# Antibody Fv changes against an AraC-type domain

Target sequence: MERAAFEARVREQGFDEIVERAMPANEVNAMHAHDFDAQILIVAGQMTMRREFGEHVFHTGEICEITAGTLHEERAGPLGATYVAGRRRRIMAAQ

Starting Fv: VH: EVQLQESGPSLVKPSQTLSLTCSVTGDSITSGFWSWIRKFPGNKLEYMGYILYDGSTYYHPSLKSRISITRDTSKNQHYLQLSSVTTEDTATYYCANLFRDYWGEGTLVTVSA VL: DIVLTQSPATLSVTPGDSVSLSCRASQSVSDNLHWYQQKSHESPRLLIKYATTRESGIPSRFSGSGSGTDFTLSINSVETEDFGMYFCQQIKTEDGTFGGGTKLEIK

The predicted pose of the binder on its target:
């Protein structure tokens, strides 16, 4: 997906905070959780997402979704990872 | 080689607390997620929750008022407690690390008067 | 709440048959679906992760397909060691919901 189309789409879905990040080769963002939902477009390189149930690799042009409160770890690929993330504050989910 | 082994009473009376121990050898419980899953009669699986390497926990909402998962890192063990049990809690209980697909052998716990 | 419905509940086959097991989610889980096998008197074993990726050491006769709400586990030429229970699990949420299972048994 093209970056401009992604940003427009996620804003329409209520993801009103857009951030860009670059991770150097093999960098690890250790296990953490957010109080917001995120949709993440990989714009260069690749990123591996690890959760309790396993890991999944996202390549350039692919979108990763993480719900608020979900523990996850991100690892950049051997050539790094650049991504654009849309963030949406979590609405209290039904218990 | 990593091994997980469940232990605890095989018979529990209604209204009591079910208590199980998972003993882990070959890996440290201060690394990764350590979870409990149960299989009911009729072959239905239920994910119960986990304890993370830093001691934080997740509990399935249907069990949240009755479940506790704890650990003792010096013994490399984690524990399941399920309070106020009924006959519907009769199941085979597994401890696991789902990320690595490590499972204990399972232990049948029968809840009966 | 995500519900997974597996069908059929029981599948009776002869070794050498090829079969497909269905898992349907009540809402989209994208590719966040795992398949497990559990043989009699054994613990569950992961077969397929993220709908289509075969776990290391799993025979190539096992394959997964689908995305969103409709998923299939295929076993090409069933072997005698394949009889047992098969479960799907959604991993979109931390609830980690399992399907009701399909029993694969000898005809």
């Amino acid at each position: 997906m093209e970056r401009a189309a992604f940003e427009a789409r996620v804003r329409e879905q209520g993801f009103d905070e857009i951030v860009e990040r670059a991770m150097p080769a093999n960098e690890v963002n250790a296990m953490h959780a957010h109080d917001f939902d995120a949709q993440i477009l990989i714009v260069a390189g690749q990123m591996t997402m690890r959760r309790e149930f396993g890991e999944h690799v996202f390549h350039t042009g692919e979108i990763c979704e993480i719900t608020a409160g979900t523990l996850h770890e991100e690892r950049a690929g051997p050539l790094g990872a650049t991504y654009v993330a849309g963030r949406r504050r979590r609405i209290m989910a039904a218990q | 080689e990593v091994q997980l082994q469940e232990s605890g009473p095989s018979l529990v009376k209604p209204s009591q607390t079910l208590s199980l121990t998972c003993s882990v050898t070959g890996d440290s419980i201060t690394s990764g997620f350590w979870s409990w899953i149960r299989k009911f009669p009729g072959n239905k699986l239920e994910y119960m929750g986990y304890i993370l390497y830093d001691g934080s926990t997740y509990y399935h909402p249907s069990l949240k008022s009755r479940i506790s998962i704890t650990r003792d890192t010096s013994k490399n063990q984690h524990y399941l407690q399920l309070s106020s049990v009924t006959t519907e809690d009769t199941a085979t209980y597994y401890c696991a690390n789902l990320f690595r697909d490590y499972w204990g052998e399972g232990t049948l716990v029968t809840v009966s008067a | 709440d995500i519900v997974l419905t597996q069908s059929p509940a029981t599948l009776s086959v002869t070794p050498g048959d090829s079969v497909s097991l269905s898992c349907r989610a009540s809402q989209s889980v994208s590719d966040n679906l795992h398949w497990y096998q559990q043989k009699s008197h054994e613990s569950p074993r992961l077969l397929i992760k993220y709908a289509t990726t075969r776990e290391s050491g799993i025979p190539s006769r096992f394959s997964g397909s689908g995305s969103g709400t409709d998923f299939t586990l295929s076993i090409n030429s069933v072997e005698t060691e394949d009889f047992g229970m098969y479960f799907c699990q959604q991993i979109k949420t931390e609830d980690g919901t399992f399907g009701g299972g399909t029993k694969l048994e000898i005809k």

The target was an AraC-type arabinose-binding/dimerisation domain-containing protein from an Alphaproteobacteria bacterium. The starting Fv engaged its Arg50 to His56 segment, where Glu52 and Phe53 form a loop between strands, along with Met31, Thr70 and Leu71. Nothing was measured: all structures and binding effects were computational predictions.

HC and LC mark the antibody's heavy and light chains, each numbered sequentially; unprefixed residues are the target's. Each step was compared with the parent sequence, the best design up to then.

## HC Tyr50Asn + HC Phe99Leu

With these changes, predicted binding came out far weaker than for the parent sequence. HC Tyr50 in CDR-H2 had rested against Glu52 and Leu71. HC Phe99 in CDR-H3 had covered Arg50, Gly54 and Glu55, with a backbone hydrogen bond to Glu52. Without those rings, no reliable pose emerged.

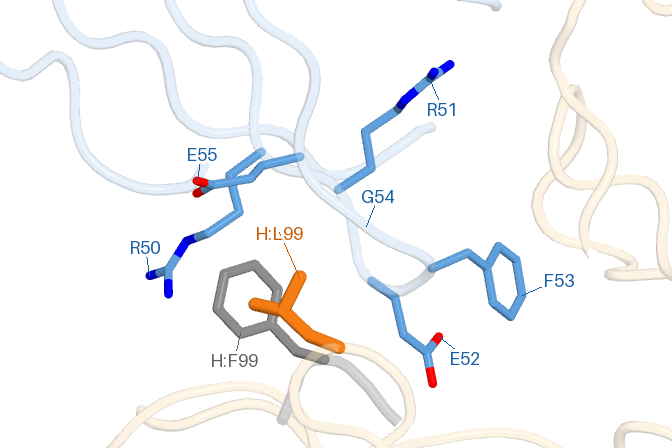
HC Phe99Leu beside target Arg50 to Glu55, with the old side chain gray, the new one orange and the target's residues blue. These views use one predicted model apiece and draw its polar contacts as dashes; the text counts only contacts that most of the models share.

## HC Tyr50Ala + LC Tyr50His

This pair was evaluated for binding, and the prediction was unfavorable. HC Ala50 lost Leu71 and only grazed Glu52, while LC His50 in CDR-L2 kept little of the tyrosine's contact with Glu55 and His56. A new salt bridge from LC Lys92 to Glu65 apparently could not offset the lost packing.

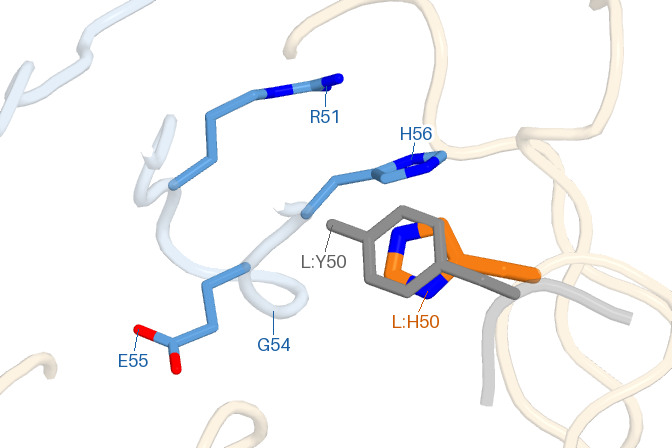
LC Tyr50His with target Arg51, Gly54, Glu55 and His56.

## HC Phe99Pro + LC Lys92Ser

With this pair, affinity was expected to decrease sharply, and no dependable pose was found. Proline lacks both the aromatic ring and the backbone NH, so it may have disrupted HC Phe99's packing and its hydrogen bond to Glu52. LC Lys92 in CDR-L3 had only brushed Arg51.

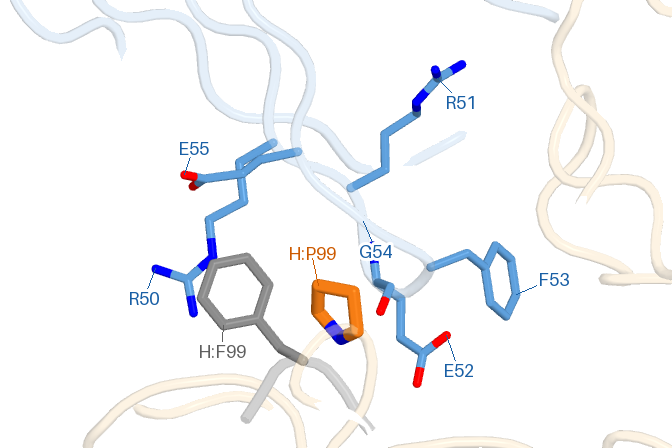
HC Phe99Pro with target Arg50 to Glu55.

## LC Thr52Ser + LC Ile91Val

Predicted affinity improved over the parent sequence, and both changes were carried forward. The smaller LC Val91 kept isoleucine's backbone hydrogen bond to Arg51 and its contact with Phe53. LC position 52, in CDR-L2, made no lasting contact either way. LC Tyr50 gained a hydrogen bond to the Gly54 backbone, perhaps through a subtle reseating.

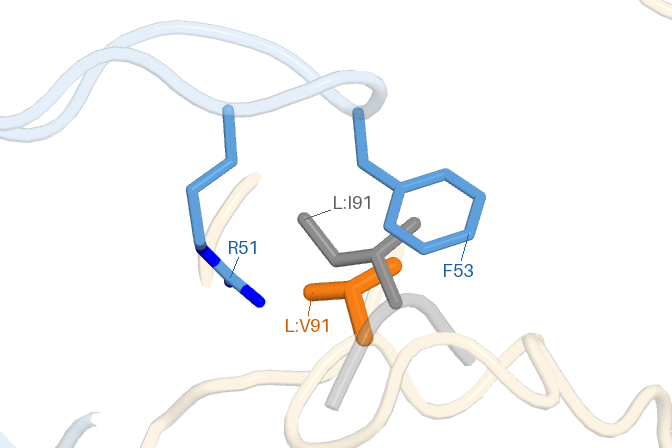
LC Ile91Val with target Arg51 and Phe53.

## HC Phe33His + HC Ser35Asp

Modelled binding came out far weaker with these CDR-H1 changes, and the Fv could not be placed reliably. HC Phe33 had lain against Met31, Arg51 and Glu52, whereas HC Ser35 had no consistent contact. A more polar ring, or an added negative charge near Glu52, could have been responsible.

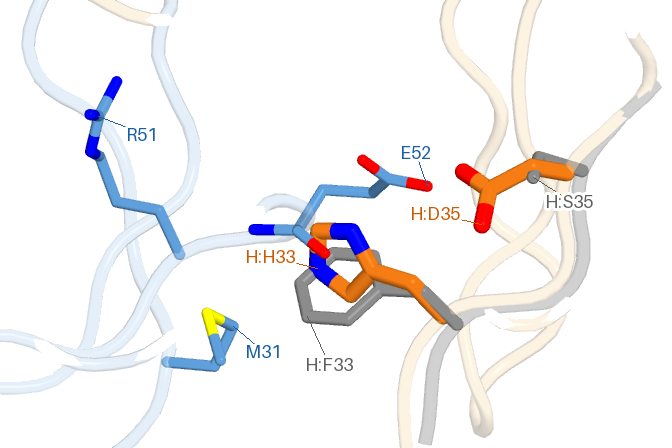
HC Phe33His + HC Ser35Asp, overlaid on the parent pose, with target Met31, Arg51 and Glu52.

## HC Leu52Ser + LC Tyr50Arg

The computed verdict on this pair was strongly unfavorable, with no trustworthy pose. HC Leu52 in CDR-H2 had only skimmed Met31 and Leu71. LC Tyr50 had more to lose: its hydrogen bond to Gly54 and its packing against Glu55 and His56. Flexible arginine may have been a poor substitute for that ring.

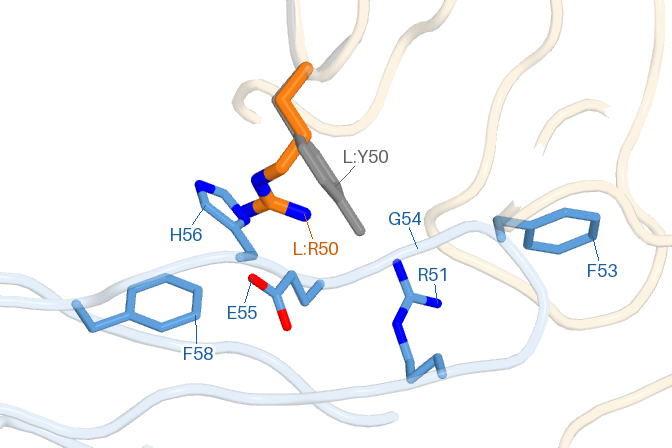
LC Tyr50Arg, overlaid on the parent pose, with target Arg51, Phe53 to His56, and Phe58.

## HC Ser35Arg + LC Ser30Asn

Affinity was predicted to fall steeply with these changes, and the pose became uncertain. HC Ser35 had no regular target contact, and LC Ser30 in CDR-L1 had scarcely reached Glu65, so lost contacts explained little. Arginine may have been too large for a position that usually faces the junction of the antibody chains.

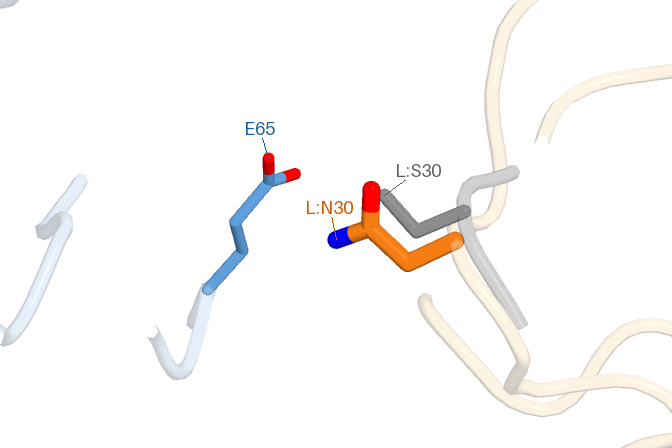
LC Ser30Asn, overlaid on the parent pose, with target Glu65.

## HC Leu52Phe + LC Glu94Tyr

Predicted affinity was greatly diminished versus the parent sequence, and no credible pose remained. HC Leu52 had lightly touched Met31 and Leu71, and LC Glu94 in CDR-L3 had leaned on Thr70. Both became aromatic, but the contacts did not reveal which change was costly.

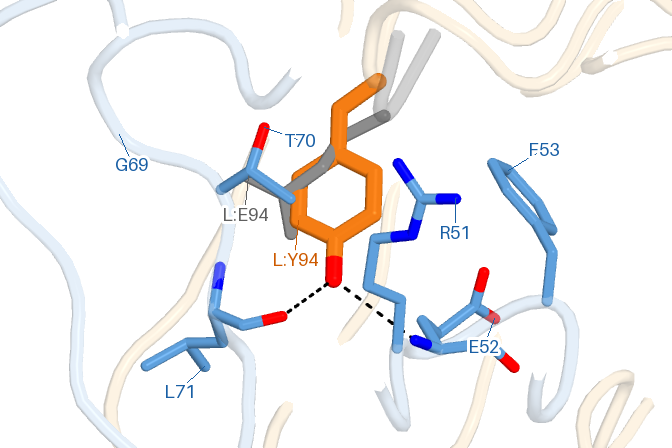
LC Glu94Tyr with target Arg51 to Phe53 and Gly69 to Leu71.

## HC Phe33Val + LC Val91Trp

Here, computed binding came out far weaker, without a settled pose. Valine was probably too short to reproduce HC Phe33's reach across Met31, Arg51 and Glu52. Tryptophan may have crowded the spot where LC Val91 met Phe53 and hydrogen bonded to Arg51.

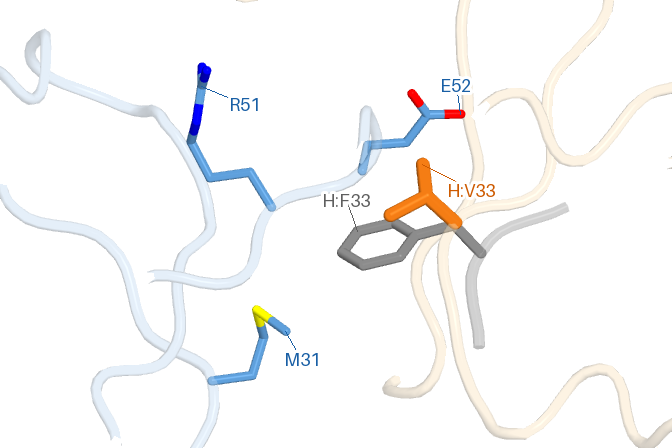
HC Phe33Val, overlaid on the parent pose, with target Met31, Arg51 and Glu52.

## HC Tyr53His + HC Leu98Tyr

The prediction for this pair was strongly unfavorable, and the complex could not be modelled with confidence. HC Tyr53 in CDR-H2 had made only glancing contact with Met31. HC Leu98 in CDR-H3 had pressed against Phe53, where tyrosine's bulk and polar hydroxyl may have fitted poorly.

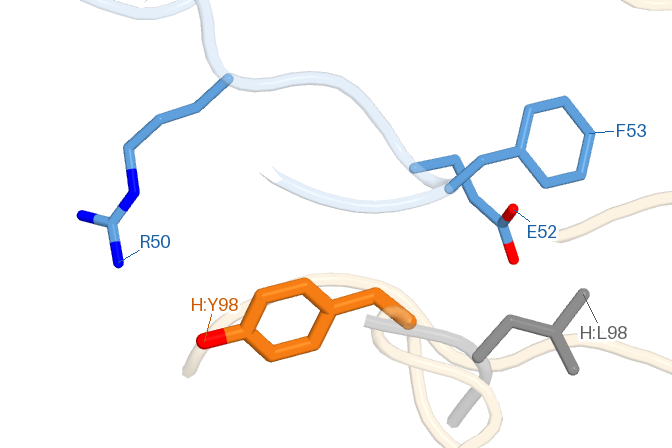
HC Leu98Tyr, overlaid on the parent pose, with target Arg50, Glu52 and Phe53.

## HC Phe33Asn + LC Ser30Asn

With these changes, affinity was expected to decrease. The Fv took a different pose, in which HC Asn33 kept Glu52 but lost Met31 and Arg51. LC Asn30 hydrogen bonded to Glu55, whereas serine had grazed Glu65. The shift suggested that the HC Phe33 ring helped hold the original orientation.

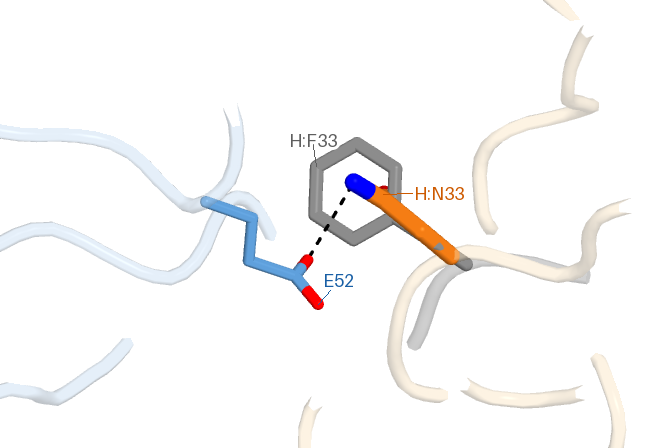
HC Phe33Asn with target Glu52, the parent binder overlaid on the new pose.

## LC Thr93Tyr + LC Glu94Ser

Modelled affinity improved over the parent sequence, and both CDR-L3 changes were kept. LC Tyr93 settled against Thr67, where threonine had only brushed Thr67 and Phe53. LC Ser94 gave up glutamate's contact with Thr70 and hydrogen bonded to Glu52, plausibly also easing repulsion between the two acids. LC Tyr50 added packing against Gly54.

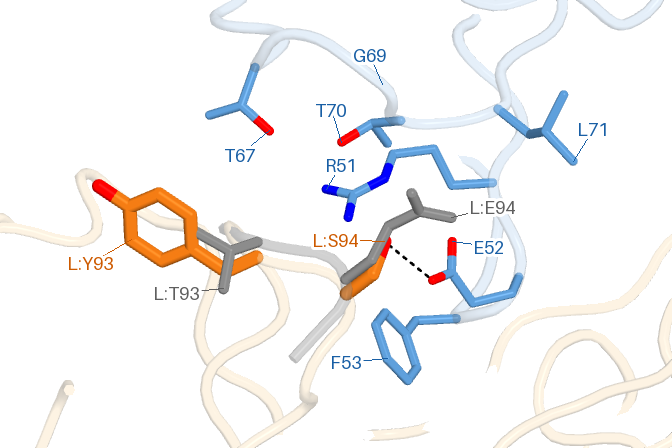
LC Thr93Tyr + LC Glu94Ser with target Arg51 to Phe53, Thr67, and Gly69 to Leu71.

## HC Tyr50Leu + HC Leu98Phe

With this pair, predicted binding came out weaker. HC Leu50 kept Glu52 but lost Leu71, while HC Phe98 added Glu52 to its Phe53 contact. HC Ser35 and HC Tyr47 gained hydrogen bonds to Glu52, and HC Phe33 reached Arg50. These gains apparently did not compensate, as the hydrogen bonds from LC Asp31 to His56 and LC Ser94 to Glu52 also disappeared.

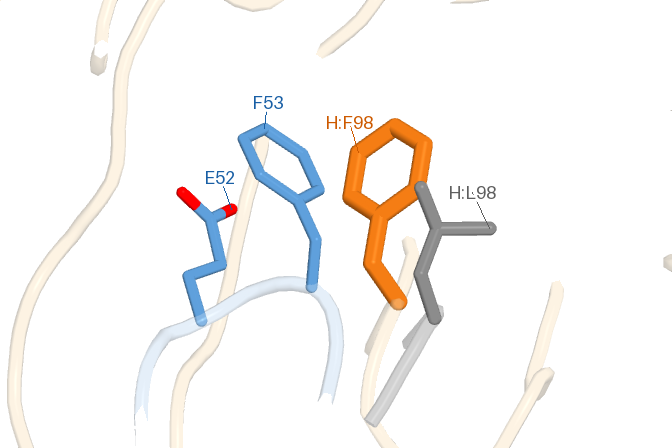
HC Leu98Phe with target Glu52 and Phe53.

## HC Tyr53Ser + LC Tyr50Trp

The computed call on these changes was strongly unfavorable. HC Ser53 lost a marginal Met31 contact. LC Trp50 lay against Arg50 instead of Gly54 to His56, suggesting that the larger ring did not fit tyrosine's place. The hydrogen bonds from HC Phe99 to Glu52 and LC Ser30 to Glu65 vanished, as did LC His34's contact with Phe53.

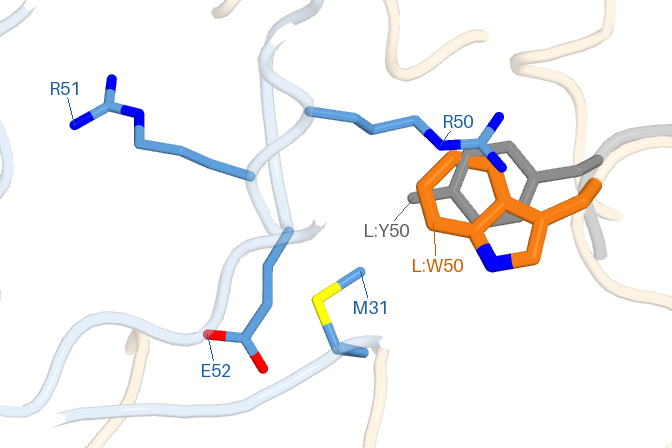
LC Tyr50Trp with target Met31 and Arg50 to Glu52, the parent binder overlaid on the new pose.

## HC Leu52Tyr + HC Tyr53Gly

With these CDR-H2 changes, affinity was predicted to increase, and both were retained. HC Tyr52 sat against Met31 and Leu71, which leucine had only skimmed, and HC Phe33 gained contact with Leu71. HC Gly53 gave up a faint Met31 contact but may have made room for the new ring. That could explain the contrast with HC Leu52Phe, although that variant also carried LC Glu94Tyr.

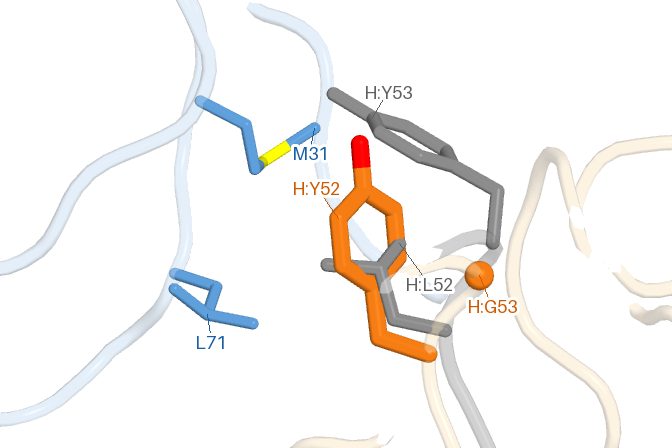
HC Leu52Tyr + HC Tyr53Gly with target Met31 and Leu71.

## The resulting design and what the target wants

The best design combined HC Leu52Tyr + HC Tyr53Gly with LC Thr52Ser + LC Ile91Val + LC Thr93Tyr + LC Glu94Ser. It was predicted to bind far better than the starting Fv, with a confidently modelled interface.

Final Fv: VH: EVQLQESGPSLVKPSQTLSLTCSVTGDSITSGFWSWIRKFPGNKLEYMGYIYGDGSTYYHPSLKSRISITRDTSKNQHYLQLSSVTTEDTATYYCANLFRDYWGEGTLVTVSA VL: DIVLTQSPATLSVTPGDSVSLSCRASQSVSDNLHWYQQKSHESPRLLIKYASTRESGIPSRFSGSGSGTDFTLSINSVETEDFGMYFCQQVKYSDGTFGGGTKLEIK

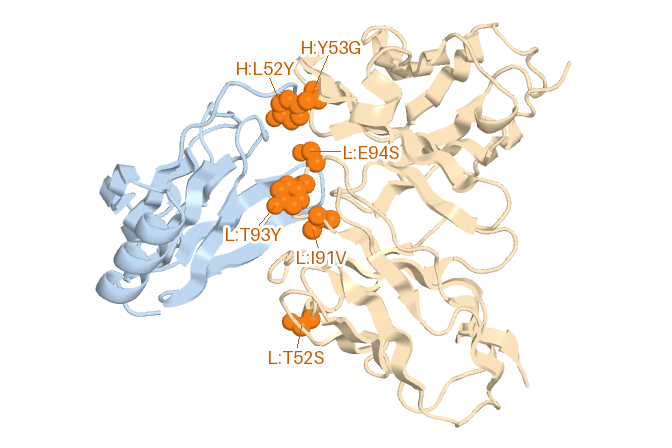
The whole final complex, target pale blue and binder pale orange, with side chains that differ from the start as orange spheres.

Because changes came in pairs, preferences at single positions remained inferences. The predictions favored aromatic cover: HC Phe33, HC Tyr50 and HC Tyr52 over the Met31, Glu52 and Leu71 patch, HC Phe99 and LC Tyr50 along Arg50 to His56, and LC Tyr93 at Thr67. Beside Phe53, they favored compact aliphatic residues, HC Leu98 and LC Val91.

The favored polar contacts were LC Ser94 with Glu52, LC Asp31 with His56, and LC Ser30 and LC Lys92 with Glu65. Backbone hydrogen bonds tied HC Phe99 to Glu52, LC Tyr50 to Gly54, and LC Val91 and LC Lys92 to Arg51.

The predictions argued against replacing HC Phe33, HC Tyr50, HC Phe99 or LC Tyr50, putting a charge at HC position 35, or placing aromatic bulk at HC position 98 or LC positions 91 and 94.